# Antibody Fv design against a Thoracicalcarea single domain-containing protein

Target, a single domain-containing protein from Thoracicalcarea: MQVSWALVVVTVHLATAQHSHKYFRFPVSPAHENECHDPMVDKYFAVGEEWGPKNANCKLSRCLRNEKGLFIDRISCDRIRDKIDLRQVKERHLYCRIAAGDRRQPFPGCCEQLVCKSREGGRSRRLTADELPLKPDELPHQIEYIE

Starting Fv (heavy chain H:, light chain L:, each numbered sequentially; target residues carry no prefix): VH: DVQLQESGPSLVKPSQTLSLTCSVTGDSDTTSVWSWIRKFPGNRLEYMGYVSSDGTTDYNPSLKSRISITRDTSKNQYYLDLNSVTTEDTATYYCANINFEYWGQGTLVTVSA VL: DIVLTQSPATLSVTPGNSVSLSCRASQSVDDDLHWYQQKSHESPRLLIKYAEERESGIPSRFRGRGRGTRFRLSINSVETEDFGMYFCQQFEELPYTFGGGTKLEIK

In silico complex, binder last:
Amino acid sequence: MQVSWALVVVTVHLATAQHSHKYFRFPVSPAHENECHDPMVDKYFAVGEEWGPKNANCKLSRCLRNEKGLFIDRISCDRIRDKIDLRQVKERHLYCRIAAGDRRQPFPGCCEQLVCKSREGGRSRRLTADELPLKPDELPHQIEYIE
Amino acid sequence: DVQLQESGPSLVKPSQTLSLTCSVTGDSDTTSVWSWIRKFPGNRLEYMGYVSSDGTTDYNPSLKSRISITRDTSKNQYYLDLNSVTTEDTATYYCANINFEYWGQGTLVTVSA
Amino acid sequence: DIVLTQSPATLSVTPGNSVSLSCRASQSVDDDLHWYQQKSHESPRLLIKYAEERESGIPSRFRGRGRGTRFRLSINSVETEDFGMYFCQQFEELPYTFGGGTKLEIK
């Protein structure tokens, strides 16, 4: 079997956590050669379509195409504790916690959230998303597909 | 609720084809993709493959050219054929839905001369 | 294939005590991991889905934790009905795979 590879670059705002990507291909019938099949929902999706689970699994799937064919790009929440810049937390005297996401929201709103309060300036206030003590984003690692 | 029942022979001779049927009854609004799993002596579980509603299949590479999973939509039945069996294929065979939430009771198939 | 390694292989416990079972994946399976209980002569029973979500009807003494490559199933105050085999299973990528199991037995 030939291994299909794709490099996917995800651009995200500094205020949001970088999302994890996983790539899949599933068998399709000849009548649906230009669509992705997700056997978990038993449906075919056109290129560019997105779908996701509801309450139990905070992920987003997309049907994409590259030079090697069609594939599913499944996006999941990053683990927020791995993205916190603890140096900033200490230096800025921040009080942070990881809060559960809103399970009623679609991805990424269902992902866990970082909530921080500042004591800079002598008063406690909640930081806005762009003020959060997060590490700089990194480009995704090269991803290897194995069938 | 969904119920699954495996049926077929309990004894198969080496080099023959093992053929099993999974009959599905009850109400299911969440799945139309069905899987076969087997459990060897010694408690090792192995995913064998699935068949989707339009007949599209996936097979575990370990079973490659020996396995066939098919369906009969009119009977709500799903079938497993495993060709050229050996004593190493002795196992309890289960049918289940794609994400293994619903399992049949299992049927022991012994491969012996 | 993703290999799931369960430890210990056998765990002897007196009812009333708590235990923790380990499942380690050879590569990340994110939270696409289920836990099953299987008693003698029965089909596997789904306990925990997506690593941490208890299936409906499962007692609260069962608790799953983990994401990525390291997972644990905890049973708080083991009851006599809890003895049997426990399996983890990943559905992150095909072929789906199971752990080798942990046998929970009476001490």

All structures and binding effects here were computed, not measured, and may be mistaken.

## Design 1: H:Y50F + L:S28T

H:Y50F + L:S28T was predicted to weaken binding greatly relative to the start. H:Tyr50 in CDR-H2 had rested against Pro39, while L:Ser28 in CDR-L1 only grazed Lys22. The variant had no reliable pose, so its contacts could not show whether the lost hydroxyl or the added methyl was responsible.

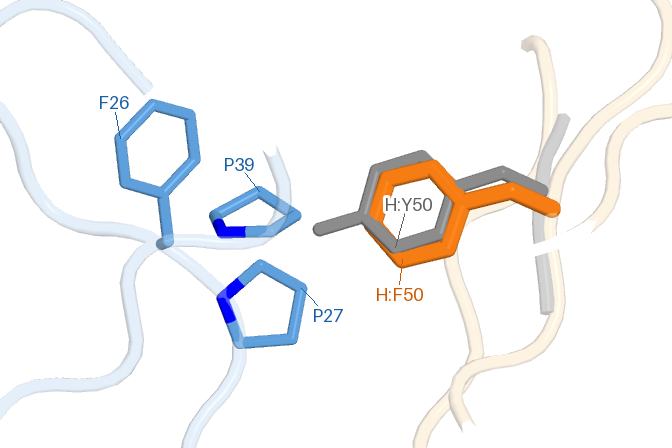
H:Y50F near Phe26, Pro27 and Pro39, with the old side chain gray, the new one orange and target residues blue. Each close-up shows one of several predicted models, with close polar atoms joined by dashes; the description keeps to bonds found in a majority of the models.

## Design 2: H:T30N + L:Y96K

With H:T30N + L:Y96K, the binder ended up far worse in the prediction. H:Thr30 in CDR-H1 had made no lasting contact, whereas L:Tyr96 in CDR-L3 had packed against Met40. A charge beside that nonpolar side chain may have been costly, but the variant could not be placed with confidence.

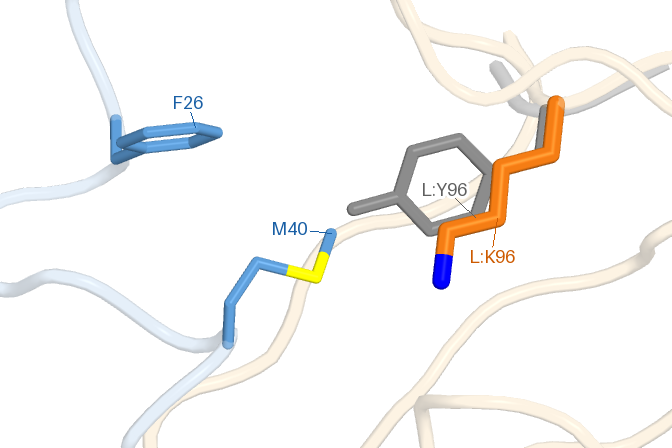
L:Y96K near Phe26 and Met40.

## Design 3: H:S53G + L:L94I

Modelling placed H:S53G + L:L94I far below the start. H:Ser53 in CDR-H2 had hydrogen-bonded to Asp42, and L:Leu94 in CDR-L3 had leaned on Phe26. Glycine removed the hydroxyl and isoleucine moved a branch toward the backbone. Without a dependable pose, either remained a possible cause.

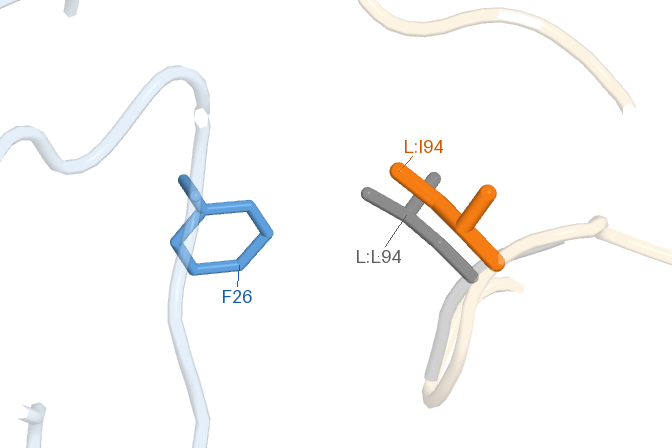
L:L94I beside Phe26, with the variant laid onto the earlier design's pose.

## Design 4: L:S28P + L:D32E

L:S28P + L:D32E was expected to leave binding about unchanged, and the start remained the best design so far. In CDR-L1, L:Glu32 kept the aspartate's hydrogen bond to Asn57 and salt bridges to Lys59 and Arg74, suggesting that either acid could serve. L:Pro28, like serine, only brushed Lys22. Elsewhere, H:Asn99 left Met40 and L:Glu53 left Arg103.

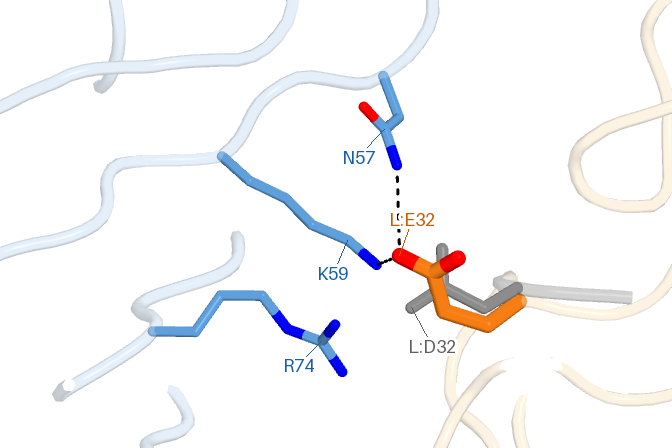
L:D32E with Asn57, Lys59 and Arg74.

## Design 5: H:T56V + L:E53K

With H:T56V + L:E53K, predicted binding improved, and both replacements were carried forward. In CDR-H2, H:Val56 gave up threonine's hydrogen bond to Tyr44 but extended its packing from Pro27 and Val28 to Ser29. A nonpolar side chain plausibly suited this loop.

In CDR-L2, L:Lys53 lost glutamate's salt bridge to Arg103 and merely skimmed Asn55, while L:Glu92 gained a bridge to Lys59. The pair won despite these lost polar bonds and a new like-charge approach between H:Asp54 and Asp42.

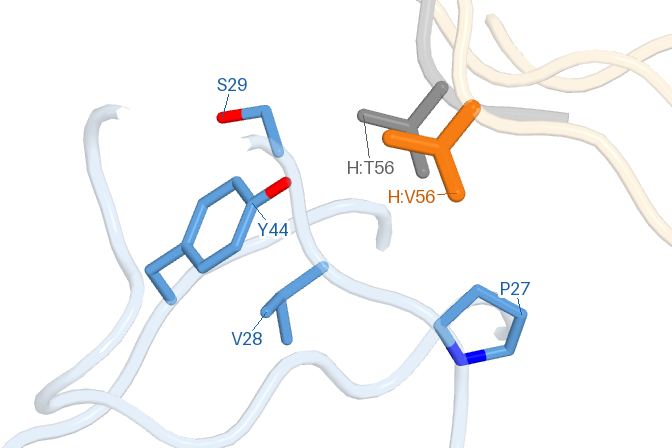
H:T56V with Pro27, Val28, Ser29 and Tyr44.

## Design 6: H:V33T + L:D31Y

The computation ranked H:V33T + L:D31Y above design 5, making it the best design so far. In CDR-H1, H:Val33 had only packed against Asp42, whereas H:Thr33 hydrogen-bonded to it through both side chain and backbone. H:Ser32 and H:Ser53 lost their bonds to that acid, H:Asp54 moved away from it and bonded to His32, and H:Ile98 packed against Asp42.

In CDR-L1, L:Tyr31 traded aspartate's salt bridge with Lys59 for packing on Asn57 and Arg103, and L:Glu52 gained a bridge to Arg103. A hydroxyl suits a carboxylate and a ring suits these flat polar groups, so either replacement could have helped.

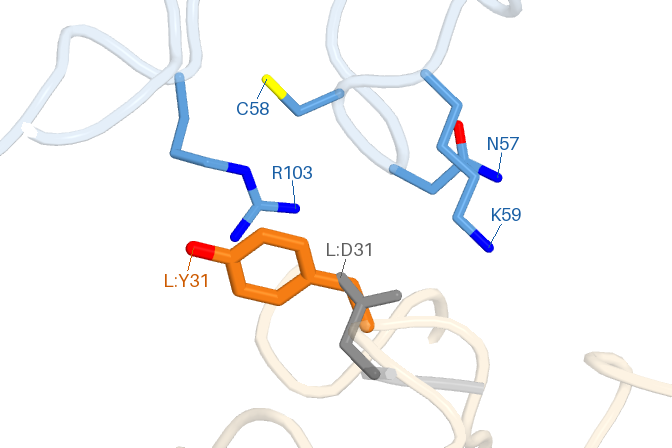
L:D31Y with Asn57, Cys58, Lys59 and Arg103.

## Design 7: H:Y50M + L:L94M

H:Y50M + L:L94M was predicted to bind much more weakly than design 6. Neither methionine held a steady contact where H:Tyr50 had met Pro39 and L:Leu94 had met Phe26. Together with designs 1 and 3, this suggested a need for particular shapes beyond hydrophobicity, although neither position was changed alone.

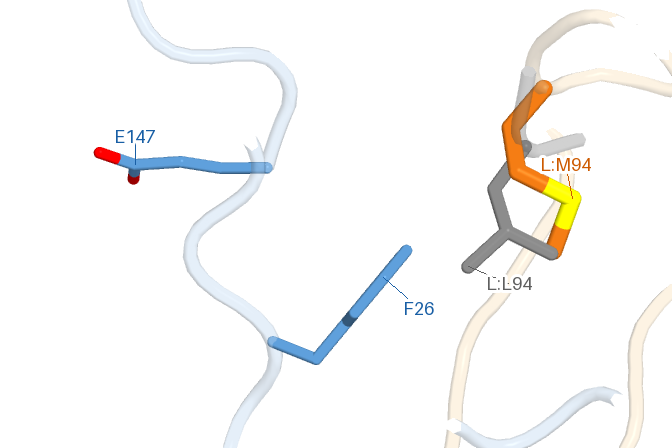
L:L94M with Phe26 and Glu147.

## Design 8: H:T33L + L:D30N

As for H:T33L + L:D30N, modelled binding ended up about the same, so design 6 stayed. H:Leu33 exchanged the hydrogen bonds to Asp42 for packing on Pro39 and Asp42. In CDR-L1, L:Asn30 lost the salt bridge to Lys59 but still lay against it and bonded to Ser76. The new contacts may have offset the losses.

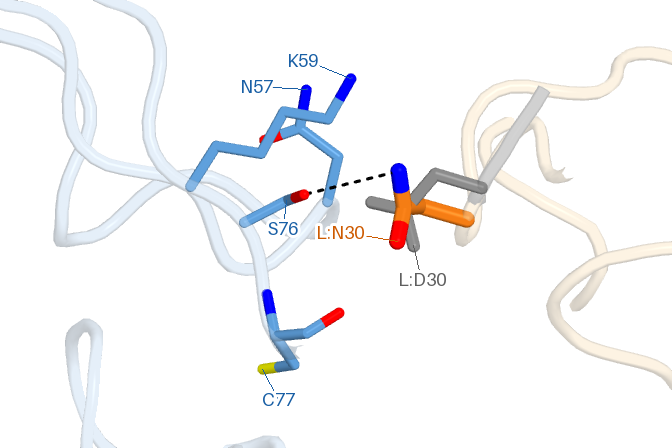
L:D30N with Asn57, Lys59, Ser76 and Cys77.

## Design 9: L:S28R + L:Y31W

The prediction put L:S28R + L:Y31W level with design 6, which was retained. L:Trp31 kept tyrosine's packing on Asn57 and Arg103 and also reached Cys58, so a larger ring appeared to fit. However, L:Arg28 brought a positive charge near Arg79, and framework residue L:Arg67 lost its hydrogen bond to the Cys77 backbone.

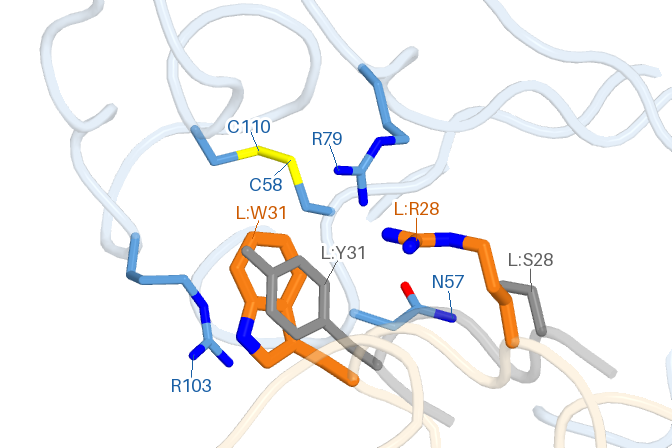
L:Y31W and L:S28R with Asn57, Cys58, Arg79, Arg103 and Cys110.

## Design 10: H:S32R + H:S52L

H:S32R + H:S52L was expected to strengthen binding and became the best design so far. In CDR-H2, H:Ser52 had scarcely reached Tyr44, but the larger H:Leu52 packed against His37. H:Arg32 in CDR-H1, like the serine, only grazed Asp42 and formed no salt bridge.

Elsewhere, H:Asp58 gained packing on Pro27, L:Asp32 replaced L:Phe91 against Met40, and H:Asp54 lost its bonds to His32 and Tyr44. The leucine contact was a plausible source of the gain, but was not isolated.

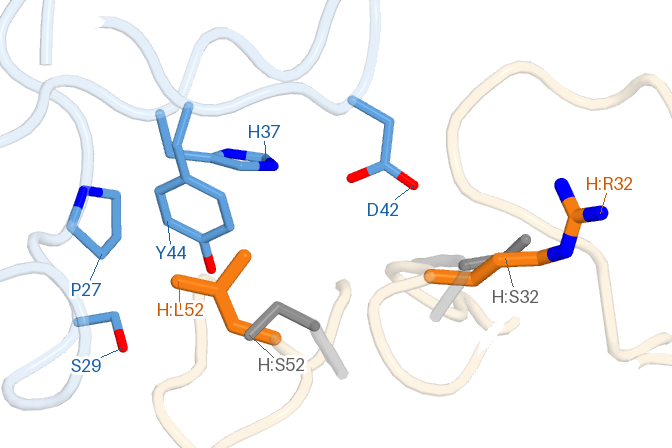
H:S52L and H:S32R with Pro27, Ser29, His37, Asp42 and Tyr44.

## Design 11: H:I98T + L:Y96L

With H:I98T + L:Y96L, the binder was predicted to do about as well as design 10, which stayed. In CDR-H3, H:Thr98 packed on Pro39 where isoleucine had met Asp42. L:Leu96 packed on Met40, which the tyrosine now barely reached, and L:Phe91 and L:Leu94 joined it as L:Asp32 withdrew. Position L:96 thus seemed to tolerate a nonaromatic hydrophobe.

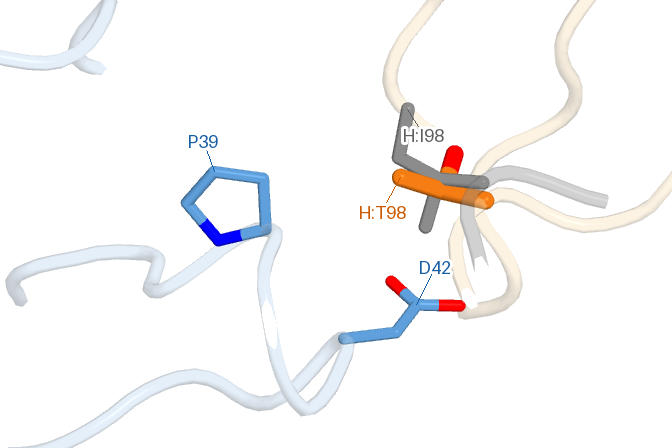
H:I98T with Pro39 and Asp42.

## Design 12: L:E52K + L:E92S

Modelling placed L:E52K + L:E92S below design 10. In CDR-L2, L:Lys52 lost the salt bridge to Arg103 and found no stable partner. In CDR-L3, L:Ser92 offered a hydrogen bond to Lys22 where glutamate had bridged to Lys22 and Lys59. L:Tyr31 also slipped off Cys58 and Arg103. Removing acids from this basic surface probably explained the decline.

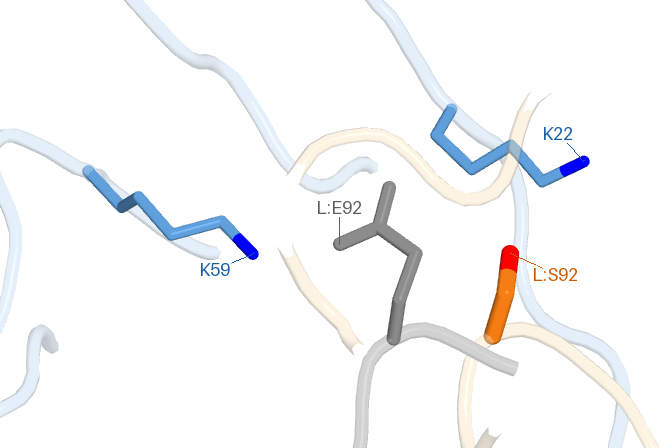
L:E92S with Lys22 and Lys59.

## Design 13: H:I98V + L:Y31N

H:I98V + L:Y31N was predicted to bind more weakly than design 10. H:Val98 kept the Asp42 contact and added Pro39. L:Asn31 bonded to the Ala56 backbone but gave up tyrosine's packing on Asn57, Cys58 and Arg103, and L:Asp32 stopped packing on Asn57. Since tryptophan had been tolerated, losing the ring was the likelier cause.

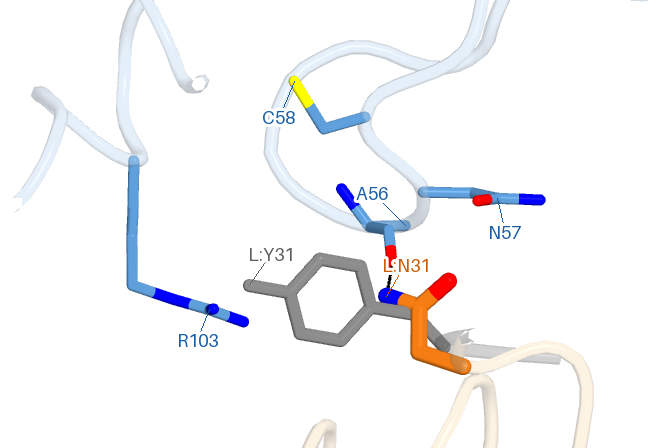
L:Y31N with Ala56, Asn57, Cys58 and Arg103.

## Design 14: L:S28F + L:E93I

As for L:S28F + L:E93I, computed binding ended up about unchanged, leaving design 10 in place. In CDR-L3, L:Ile93 retained glutamate's packing on Ile146 but lost its salt bridge to Lys22. L:Phe28 reached Arg79, unlike the serine, and may have compensated.

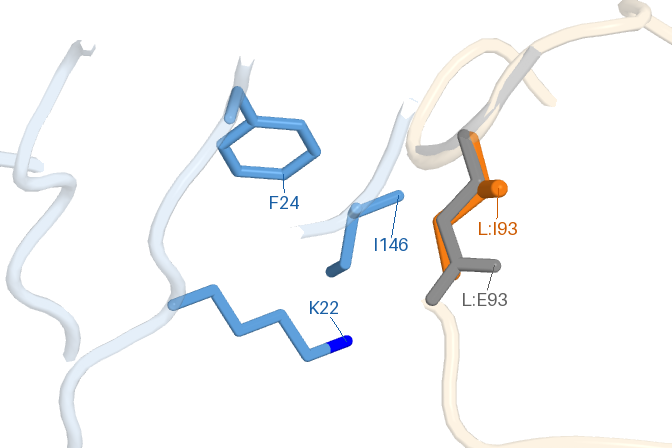
L:E93I with Lys22, Phe24 and Ile146.

## Design 15: H:T33K + H:D58Y

The prediction placed H:T33K + H:D58Y far below design 10. H:Lys33 replaced threonine's hydrogen bonds with a salt bridge to Asp42, packing against it and His37. In CDR-H2, H:Tyr58 scarcely touched Pro27, where aspartate had packed. Farther away, L:Asp30 lost its bridge to Lys59, and L:Asp32 its packing on Met40 and Asn57. The longer side chains may have shifted the whole Fv, outweighing the new ion pair.

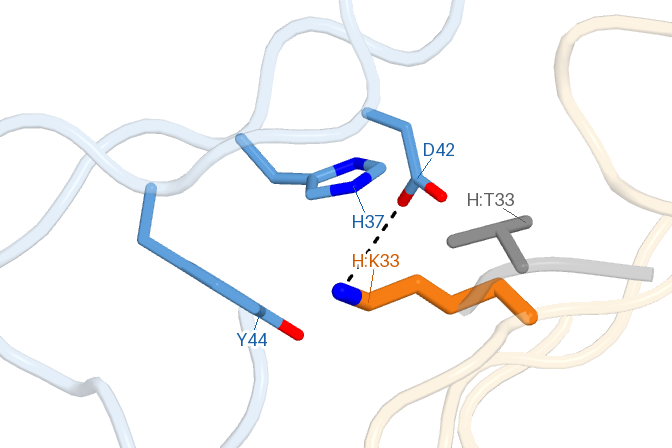
H:T33K with His37, Asp42 and Tyr44.

## What the predictions favor

Design 10 was the overall best, with a confidently modelled interface and predicted binding far better than the start. It carried H:S32R + H:V33T + H:S52L + H:T56V + L:D31Y + L:E53K.

Final sequence: VH: DVQLQESGPSLVKPSQTLSLTCSVTGDSDTTRTWSWIRKFPGNRLEYMGYVLSDGVTDYNPSLKSRISITRDTSKNQYYLDLNSVTTEDTATYYCANINFEYWGQGTLVTVSA VL: DIVLTQSPATLSVTPGNSVSLSCRASQSVDYDLHWYQQKSHESPRLLIKYAEKRESGIPSRFRGRGRGTRFRLSINSVETEDFGMYFCQQFEELPYTFGGGTKLEIK

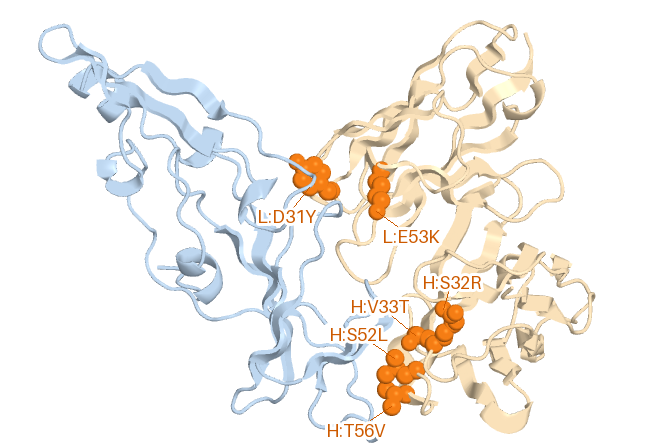
The whole final complex, with the target pale blue, the binder pale orange and side chains differing from the start as orange spheres.

On the light chain, the predictions favored acids facing Lys22, Lys59 and Arg103, especially the pair L:Glu52 and L:Glu92, with an aromatic ring at L:31 against Asn57, Cys58 and Arg103. Either acid served at L:32, while the charges at L:30 and L:93 appeared replaceable when other contacts formed. L:Leu94 against Phe26 was best left alone.

On the heavy chain, they favored threonine at H:33 for Asp42, with leucine tolerated, along with leucine at H:52 against His37, valine at H:56 and the original H:Tyr50.

Because every replacement came with a partner, the warnings apply most firmly to pairs. The predictions argued against those that changed H:Tyr50 or L:Leu94, put lysine at H:33 or L:96, shrank L:Tyr31 to asparagine, or removed both L:Glu52 and L:Glu92.